Antibody Fv variants against an HTH domain-containing protein

The starting design is an antibody Fv with no well-defined placement on its target, an HTH domain-containing protein. All structures and binding effects here are computed estimates that would need confirming by experiment.

Target sequence: MNIYEHLLPGKENALTPEYLATKYHFSSVRMLQKQIEAERKAGKVILSSTTPPGGYYLPAAGDTMEIRKFIRTLENRGENTLKILESARELLKELEEQ

Starting design: VH: EVQLVQSGAEVKKPGASVKVSCKASGYTFTDSTIHWVRQAPGQGLEWIGYIHTKYGITTYRRKFQGRVTMTADTSTSTVYMELSSLRSEDTAVYYCARLDLYSSDDKLDYWGQGTLVTVSS VL: DVQVTQSPSSLSASVGDRVTITCRSSQSVTSVDNPSFLSWYLHKPGKAPQLLIYEDDKRASGVPDRFSGSGSGTDFTLTISSLQPEDFATYYCQQQGPKYHTFGQGTKVEIK

Computed backbone of the complex, before any changes:
Amino acid sequence: MNIYEHLLPGKENALTPEYLATKYHFSSVRMLQKQIEAERKAGKVILSSTTPPGGYYLPAAGDTMEIRKFIRTLENRGENTLKILESARELLKELEEQ
Amino acid sequence: EVQLVQSGAEVKKPGASVKVSCKASGYTFTDSTIHWVRQAPGQGLEWIGYIHTKYGITTYRRKFQGRVTMTADTSTSTVYMELSSLRSEDTAVYYCARLDLYSSDDKLDYWGQGTLVTVSS
Amino acid sequence: DVQVTQSPSSLSASVGDRVTITCRSSQSVTSVDNPSFLSWYLHKPGKAPQLLIYEDDKRASGVPDRFSGSGSGTDFTLTISSLQPEDFATYYCQQQGPKYHTFGQGTKVEIK
């Protein structure tokens, strides 16, 4: 499945999750979102917008600000994941020292 | 309250077709996919496919492709599953189940009561 | 087609026992080729299946705390922390994939 191939460049051309789920045979919007996250994890740059029409789109030429926002979002997720790891490591260390 | 009510039991001969109905109530019918699952005697649950009720777009498991047809009637909030070229192996209880297309949860939360289809020579 | 295999096929247990059932997918639920959710159902003869766990580890409404789901990737586990008389049933995992929604073969939990 390659939702990436069906997306359009530019925020104004975003496709809604419900349109994509219906068109491309996902049983729910939640399943469509799981597919988008898998494609992002595999390196596809898929942007999202809440501004109408809303949904998913590809970067347009010269869309560097939106790409920077996407990079910062991914960096924040990585930082939060590392914080969770550190908390778990600290607990394990404490329990092992008892 | 959400309800899925299925048509009554059927007895069929090999080679015939059966059409099972599933009438939905208590929610916006077009906001759902309806899944069909069956269980043959002594066997496990087997997923058959689903239909998007608004536009009638379907997905069938490969095993059933060419023998199953699902349709939706939005005026009566009813889904139909038709299985053709029946064999004895198609003897089973057939269930419909709802998935809310727009829910934040991806779950089959409401099930019909089941319809026994018996295929005997 | 993605395959989903449960283990064991059956088990005997007593009230109060901790029961563990595993479910293995032939493809990772996090891969781009198979983004999926894993659910668990309880099924008794003559009744519709009952959802226990959805989206890997979320307990459905009205399901007791003794039921828990865990796992990721290819390996998933349903745990019943203290088996009750009403828990003797057949349990199914289901992989809700991008195209197909595949049930495991089932695990029958019987009274010892």

Binder residues are labelled heavy or light and numbered sequentially along each chain. Each mutant is built on the running best, initially the starting design.

Relative to the running best, light P35V in CDR-L1 is predicted to bind worse. Valine releases the backbone constraint of proline, but neither version settles on the target, so no contact explains the loss. Proline stays.

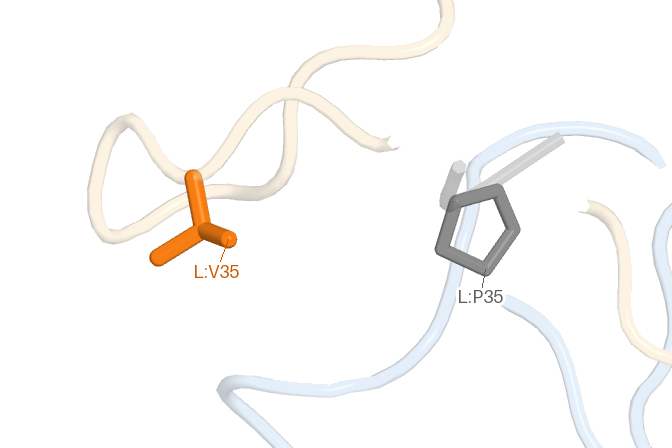
Light P35V, with the old binder laid onto the new pose, the old side chain gray and the new one orange; target residues, blue in close-ups, are too distant to appear. In every panel, a dashed line is a polar contact in that particular model; the text counts only contacts that most of the models share.

The heavy T33D mutant is predicted to bind less tightly than the running best. The swap puts a negative charge at a small, neutral CDR-H1 position. Its partners are uncertain before and after, and it is dropped.

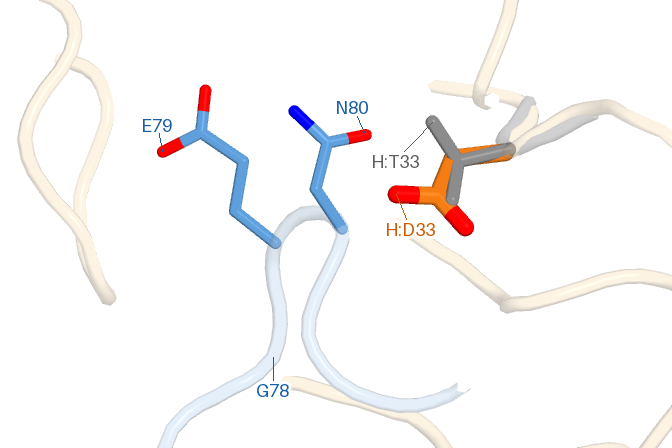
Heavy T33D with target G78, E79 and N80, the old binder laid onto the new pose.

With heavy T59F and light S31Y, the binder is expected to rank below the running best. Small hydroxyl side chains in CDR-H2 and CDR-L1 become aromatic rings, yet the extra surface yields no definite interface. Neither is kept.

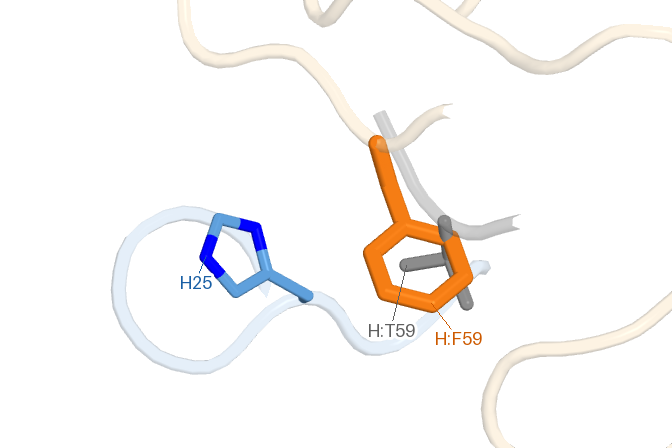
Heavy T59F with target H25.

If light E55Q is made, modelled binding is worse. This CDR-L2 swap removes a charge while nearly preserving shape. The charge may therefore matter, though neither model reliably shows a partner for it. Glutamate stays.

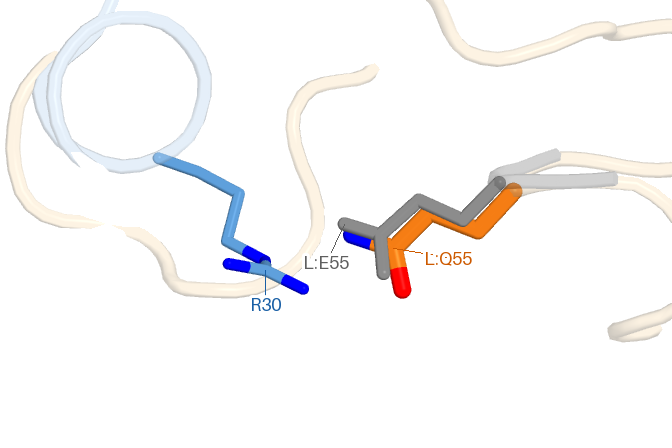
Light E55Q with target R30.

With heavy D106G and light P35V present, the binder's hold is predicted to loosen. Both swaps allow more backbone freedom, in CDR-H3 and CDR-L1 respectively, but the placement remains unresolved and the cause is unclear. Both are dropped.

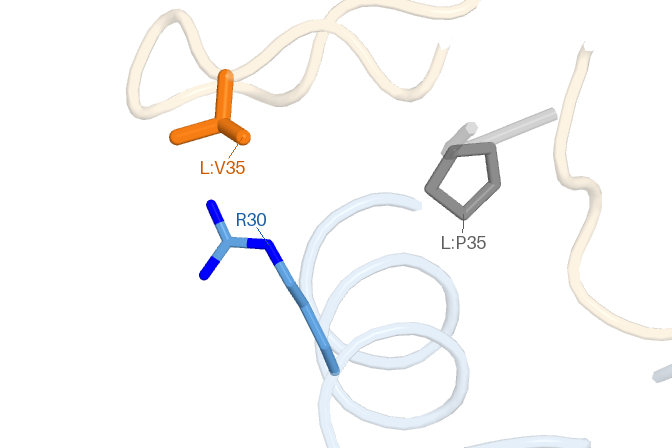
Light P35V with target R30, the old binder laid onto the new pose.

Relative to the running best, heavy Y102N with light S36D is computed to bind worse. CDR-H3 loses a ring and CDR-L1 gains an acid, with no dependable contacts to interpret. The starting design stands.

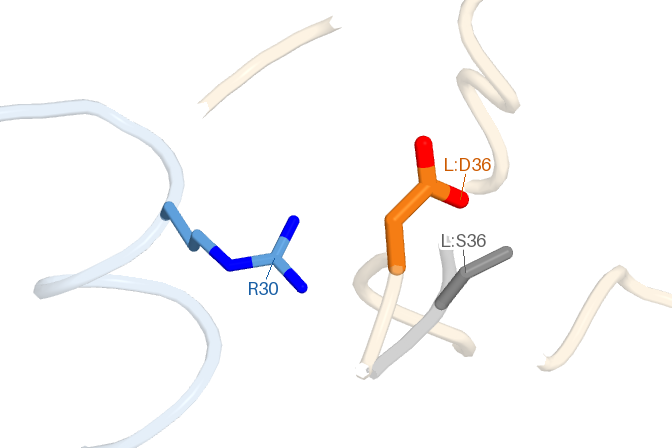
Light S36D with target R30, the old binder laid onto the new pose.

The heavy L101F mutant is predicted to bind far more tightly than the running best. Where the leucine version has no settled position, this CDR-H3 phenylalanine lies against target A21, S27, S28 and V29, and its backbone hydrogen-bonds to that of target V29. The broad, rigid ring plausibly fills the junction of loop and helices better than leucine, helping align the two backbones. This mutant becomes the running best.

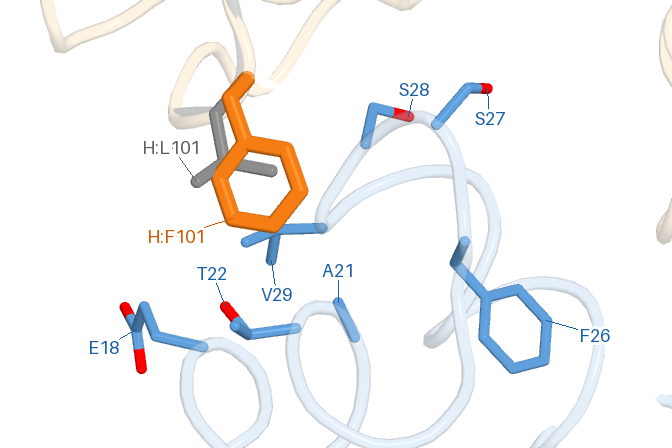
Heavy L101F with target E18, A21, T22 and F26 through V29.

With heavy T33H and light F37E, the binder's predicted rank falls far below the running best. Heavy T33 rests against target S27 and hydrogen-bonds to its backbone, while light F37 covers target R30, M31 and K34. The mutant loses its defined placement. Histidine may crowd the loop, or glutamate may be a poor substitute for a ring on those long side chains, despite the positive charges nearby. Neither swap is kept.

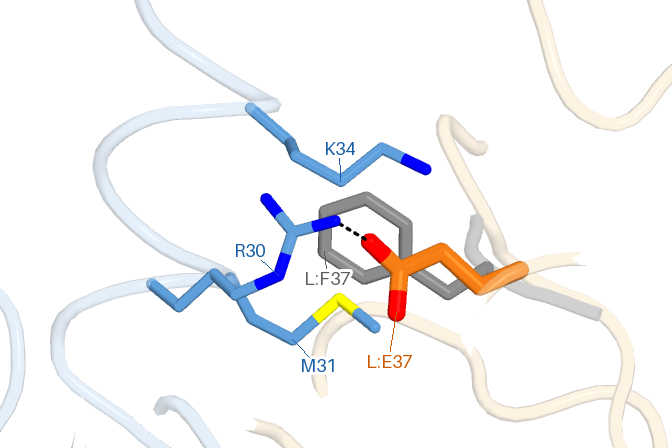
Light F37E with target R30, M31 and K34.

If light P35V and light S36T are made, binding is expected to be much worse. Light P35 sits against target K34, Q35 and A38, and light S36 only grazes target M31 and K34. Afterwards the interface is unresolved. Proline may shape CDR-L1 to this helix, consistent with the earlier loss from light P35V alone, but threonine could contribute. Both are dropped.

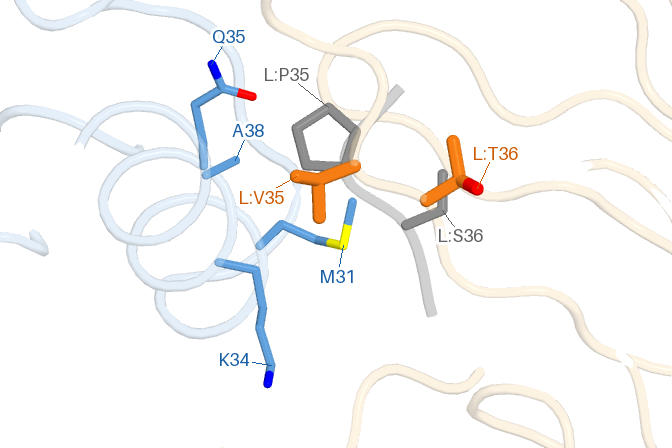
Light P35V and light S36T with target M31, K34, Q35 and A38.

With heavy L99A and light P35V present, the modelled hold loosens sharply. Heavy L99 in CDR-H3 meets target S28, which alanine may be too short to reach, and the proline against the target helix is again removed. The mutant has no reliable placement, and the two effects cannot be separated. The running best is unchanged.

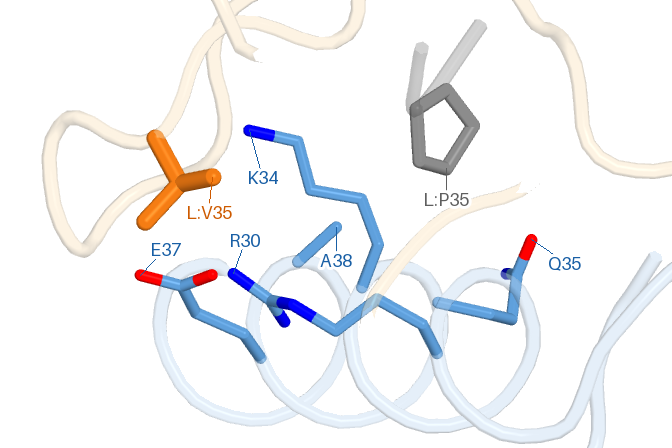
Light P35V laid onto the earlier design's pose, with target R30, K34, Q35, E37 and A38.

Relative to the running best, heavy S104K with light P98Q is predicted to bind better. Heavy position 104 hydrogen-bonds to target R30 through its backbone with either side chain. In CDR-L3, light P98 only brushes target H25, M31 and Q35, whereas glutamine lies against target M1 and F26 and hydrogen-bonds to the backbone of target Y24.

Elsewhere, heavy T59 gains a hydrogen bond to target H25, heavy D106 loses contact with target M31, and light H101 loses its hydrogen bond to target S27. Glutamine's reach and amide offer a plausible explanation, though neither swap is tested alone. Both carry forward.

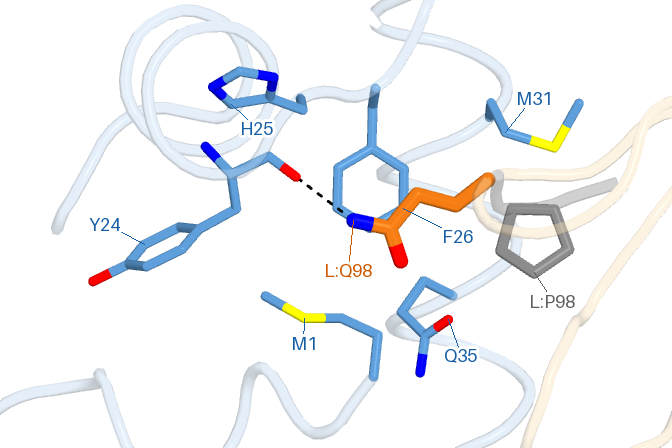
Light P98Q with target M1, Y24, H25, F26, M31 and Q35.

The mutant with heavy I57V and light V29S is computed to bind more tightly than the running best. In CDR-H2, the shorter valine keeps contact with target H25 but gives up target T22. Light position 29 skims target K34 either way, and the backbone of light S36 loses a hydrogen bond to that lysine. These contacts do not explain the gain. Both swaps join the running best.

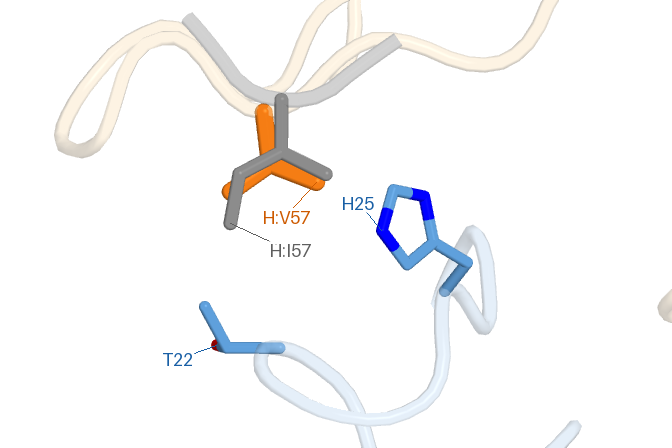
Heavy I57V with target T22 and H25.

With heavy H35G, the binder is expected to rank far below the running best. This CDR-H1 histidine makes only glancing contact with target S27, yet glycine leaves the complex without a clear arrangement. The side chain may support neighbouring binder loops, a role its target contacts would not reveal. Histidine stays.

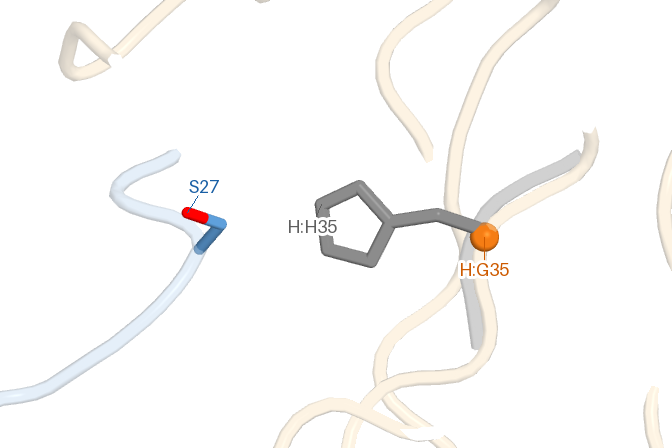
Heavy H35G laid onto the earlier design's pose, with target S27.

If heavy T33D and heavy Y50V are made, predicted binding is much worse. Both original residues touch target S27 and hydrogen-bond to its backbone, and heavy Y50 also bonds to the backbone of target H25. The mutant no longer docks convincingly. Valine lacks tyrosine's reach and hydroxyl, and aspartate may be costly to bury, so either could be responsible. Both are dropped.

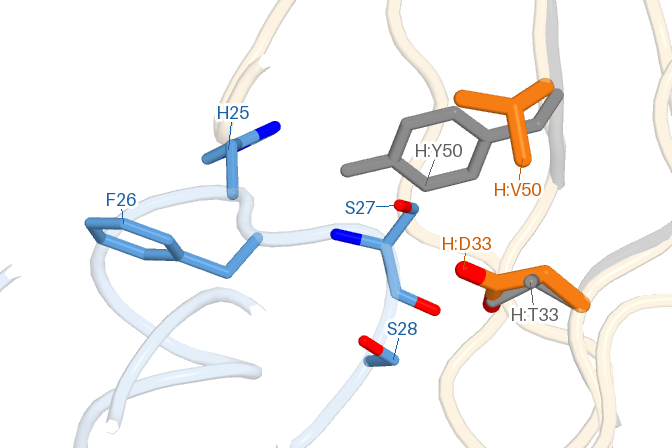
Heavy Y50V and heavy T33D laid onto the earlier design's pose, with target H25 through S28.

With heavy V57T and light P35T present, the hold is predicted to loosen. Heavy position 57 still meets target H25. Light T35 keeps target K34 and Q35 and adds a hydrogen bond to the latter, but loses target A38. Light S36 regains its backbone bond to target K34, while heavy F101 loses contact with target E18. The added hydrogen bonds apparently do not repay the lost packing, and neither swap is kept.

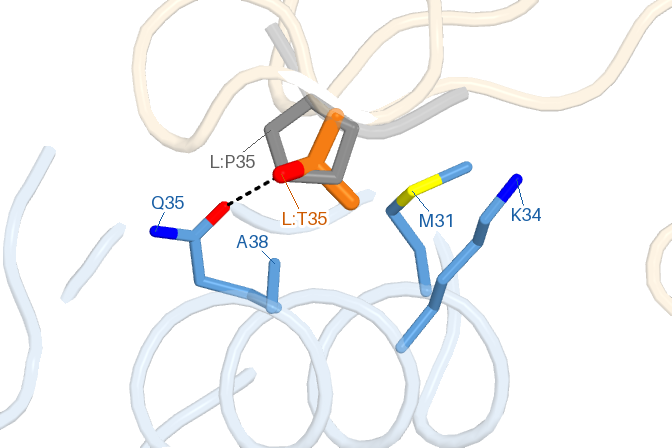
Light P35T with target M31, K34, Q35 and A38.

Relative to the running best, light S29L is modelled to bind worse. Leucine, like serine, hardly reaches target K34, but the backbone of light V32 loses its hydrogen bond to target Q35. The larger side chain may shift CDR-L1, which would also fit the earlier gain when serine replaces valine as part of a pair. Serine stays.

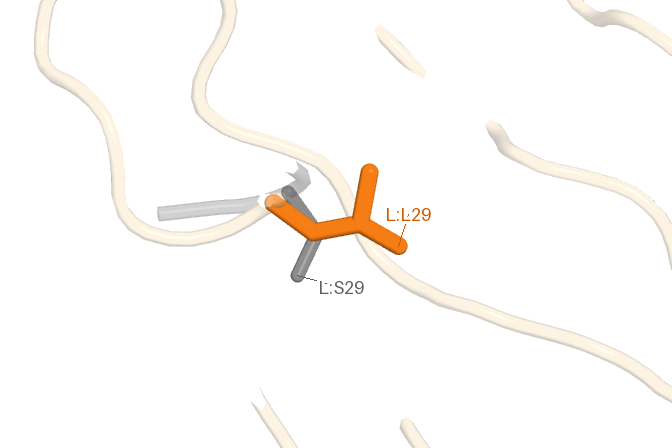
Light S29L, with no target residue near enough to be drawn.

The mutant with heavy L99Q and light E55L is predicted to bind far less tightly than the running best. Beforehand, heavy L99 contacts target S28 and light E55 forms a salt bridge with target R30; afterwards no placement is dependable. Leucine cannot make that bridge, and glutamine brings polarity to a nonpolar position. Either may hurt, and both are dropped.

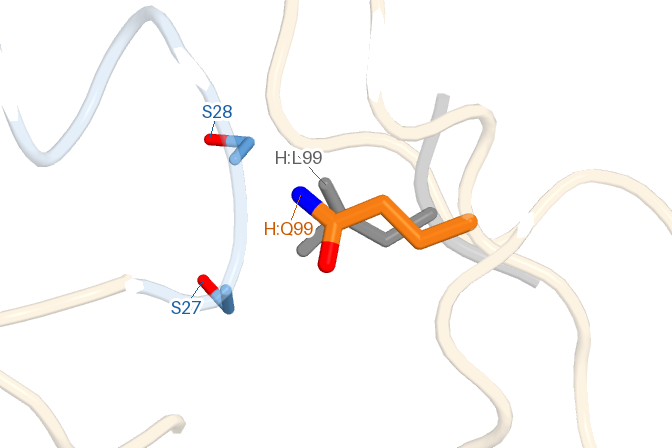
Heavy L99Q with target S27 and S28.

With heavy L99Y, the binder's computed rank is below the running best. Tyrosine meets target S28 just as leucine does, so the contacts leave the loss unexplained. The site may simply suit a medium-sized nonpolar side chain. Leucine stays.

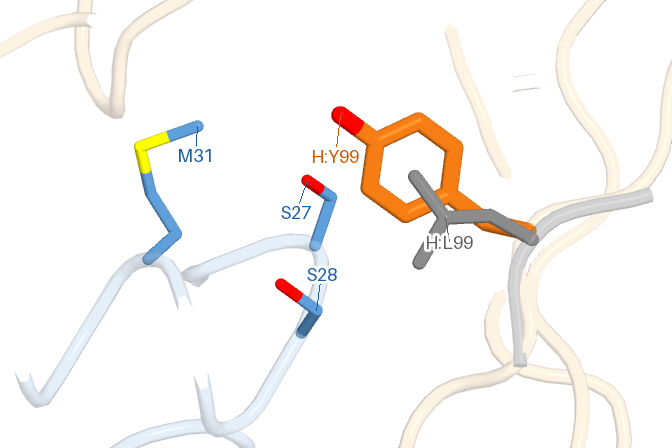
Heavy L99Y with target S27, S28 and M31.

The best design overall carries heavy I57V, L101F and S104K with light V29S and P98Q. It is predicted to bind far better than the start, with moderate confidence in the modelled interface.

Final design: VH: EVQLVQSGAEVKKPGASVKVSCKASGYTFTDSTIHWVRQAPGQGLEWIGYIHTKYGVTTYRRKFQGRVTMTADTSTSTVYMELSSLRSEDTAVYYCARLDFYSKDDKLDYWGQGTLVTVSS VL: DVQVTQSPSSLSASVGDRVTITCRSSQSSTSVDNPSFLSWYLHKPGKAPQLLIYEDDKRASGVPDRFSGSGSGTDFTLTISSLQPEDFATYYCQQQGQKYHTFGQGTKVEIK

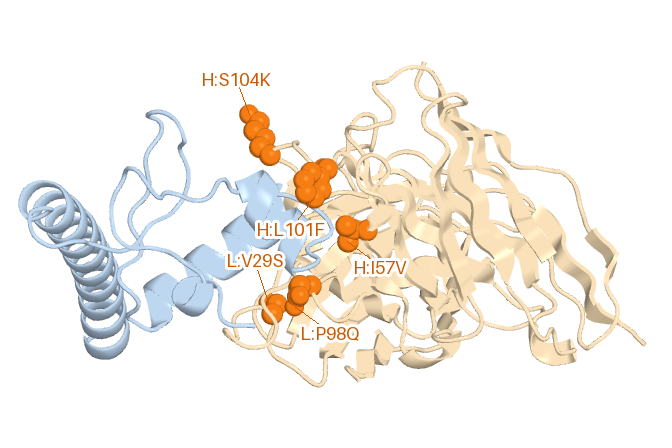
The whole final complex, target pale blue and binder pale orange, with side chains that differ from the start as orange spheres.

The predictions favor a binder that grips the target loop from H25 to S28 and its flanking helices. The clearest preference is phenylalanine at heavy 101, against target E18, A21 and S27 through V29. Around it, the favored design has the hydroxyl-bearing heavy T33 and Y50 bonding to the loop backbone, leucine at heavy 99, histidine at heavy 35, and heavy Y55 and Y102 bonding to target E18.

Along the target helix from R30 to A38, the predictions favor proline at light 35, an aromatic ring at light 37 and an acid at light 55 to pair with target R30. Glutamine at light 98, lysine at heavy 104, valine at heavy 57 and serine at light 29 are also favored, although their gains come in pairs. The changes to avoid are replacing light P35, neutralizing light E55, enlarging light S29, removing the heavy H35 side chain, putting a charge at heavy 33, and trading away heavy L99.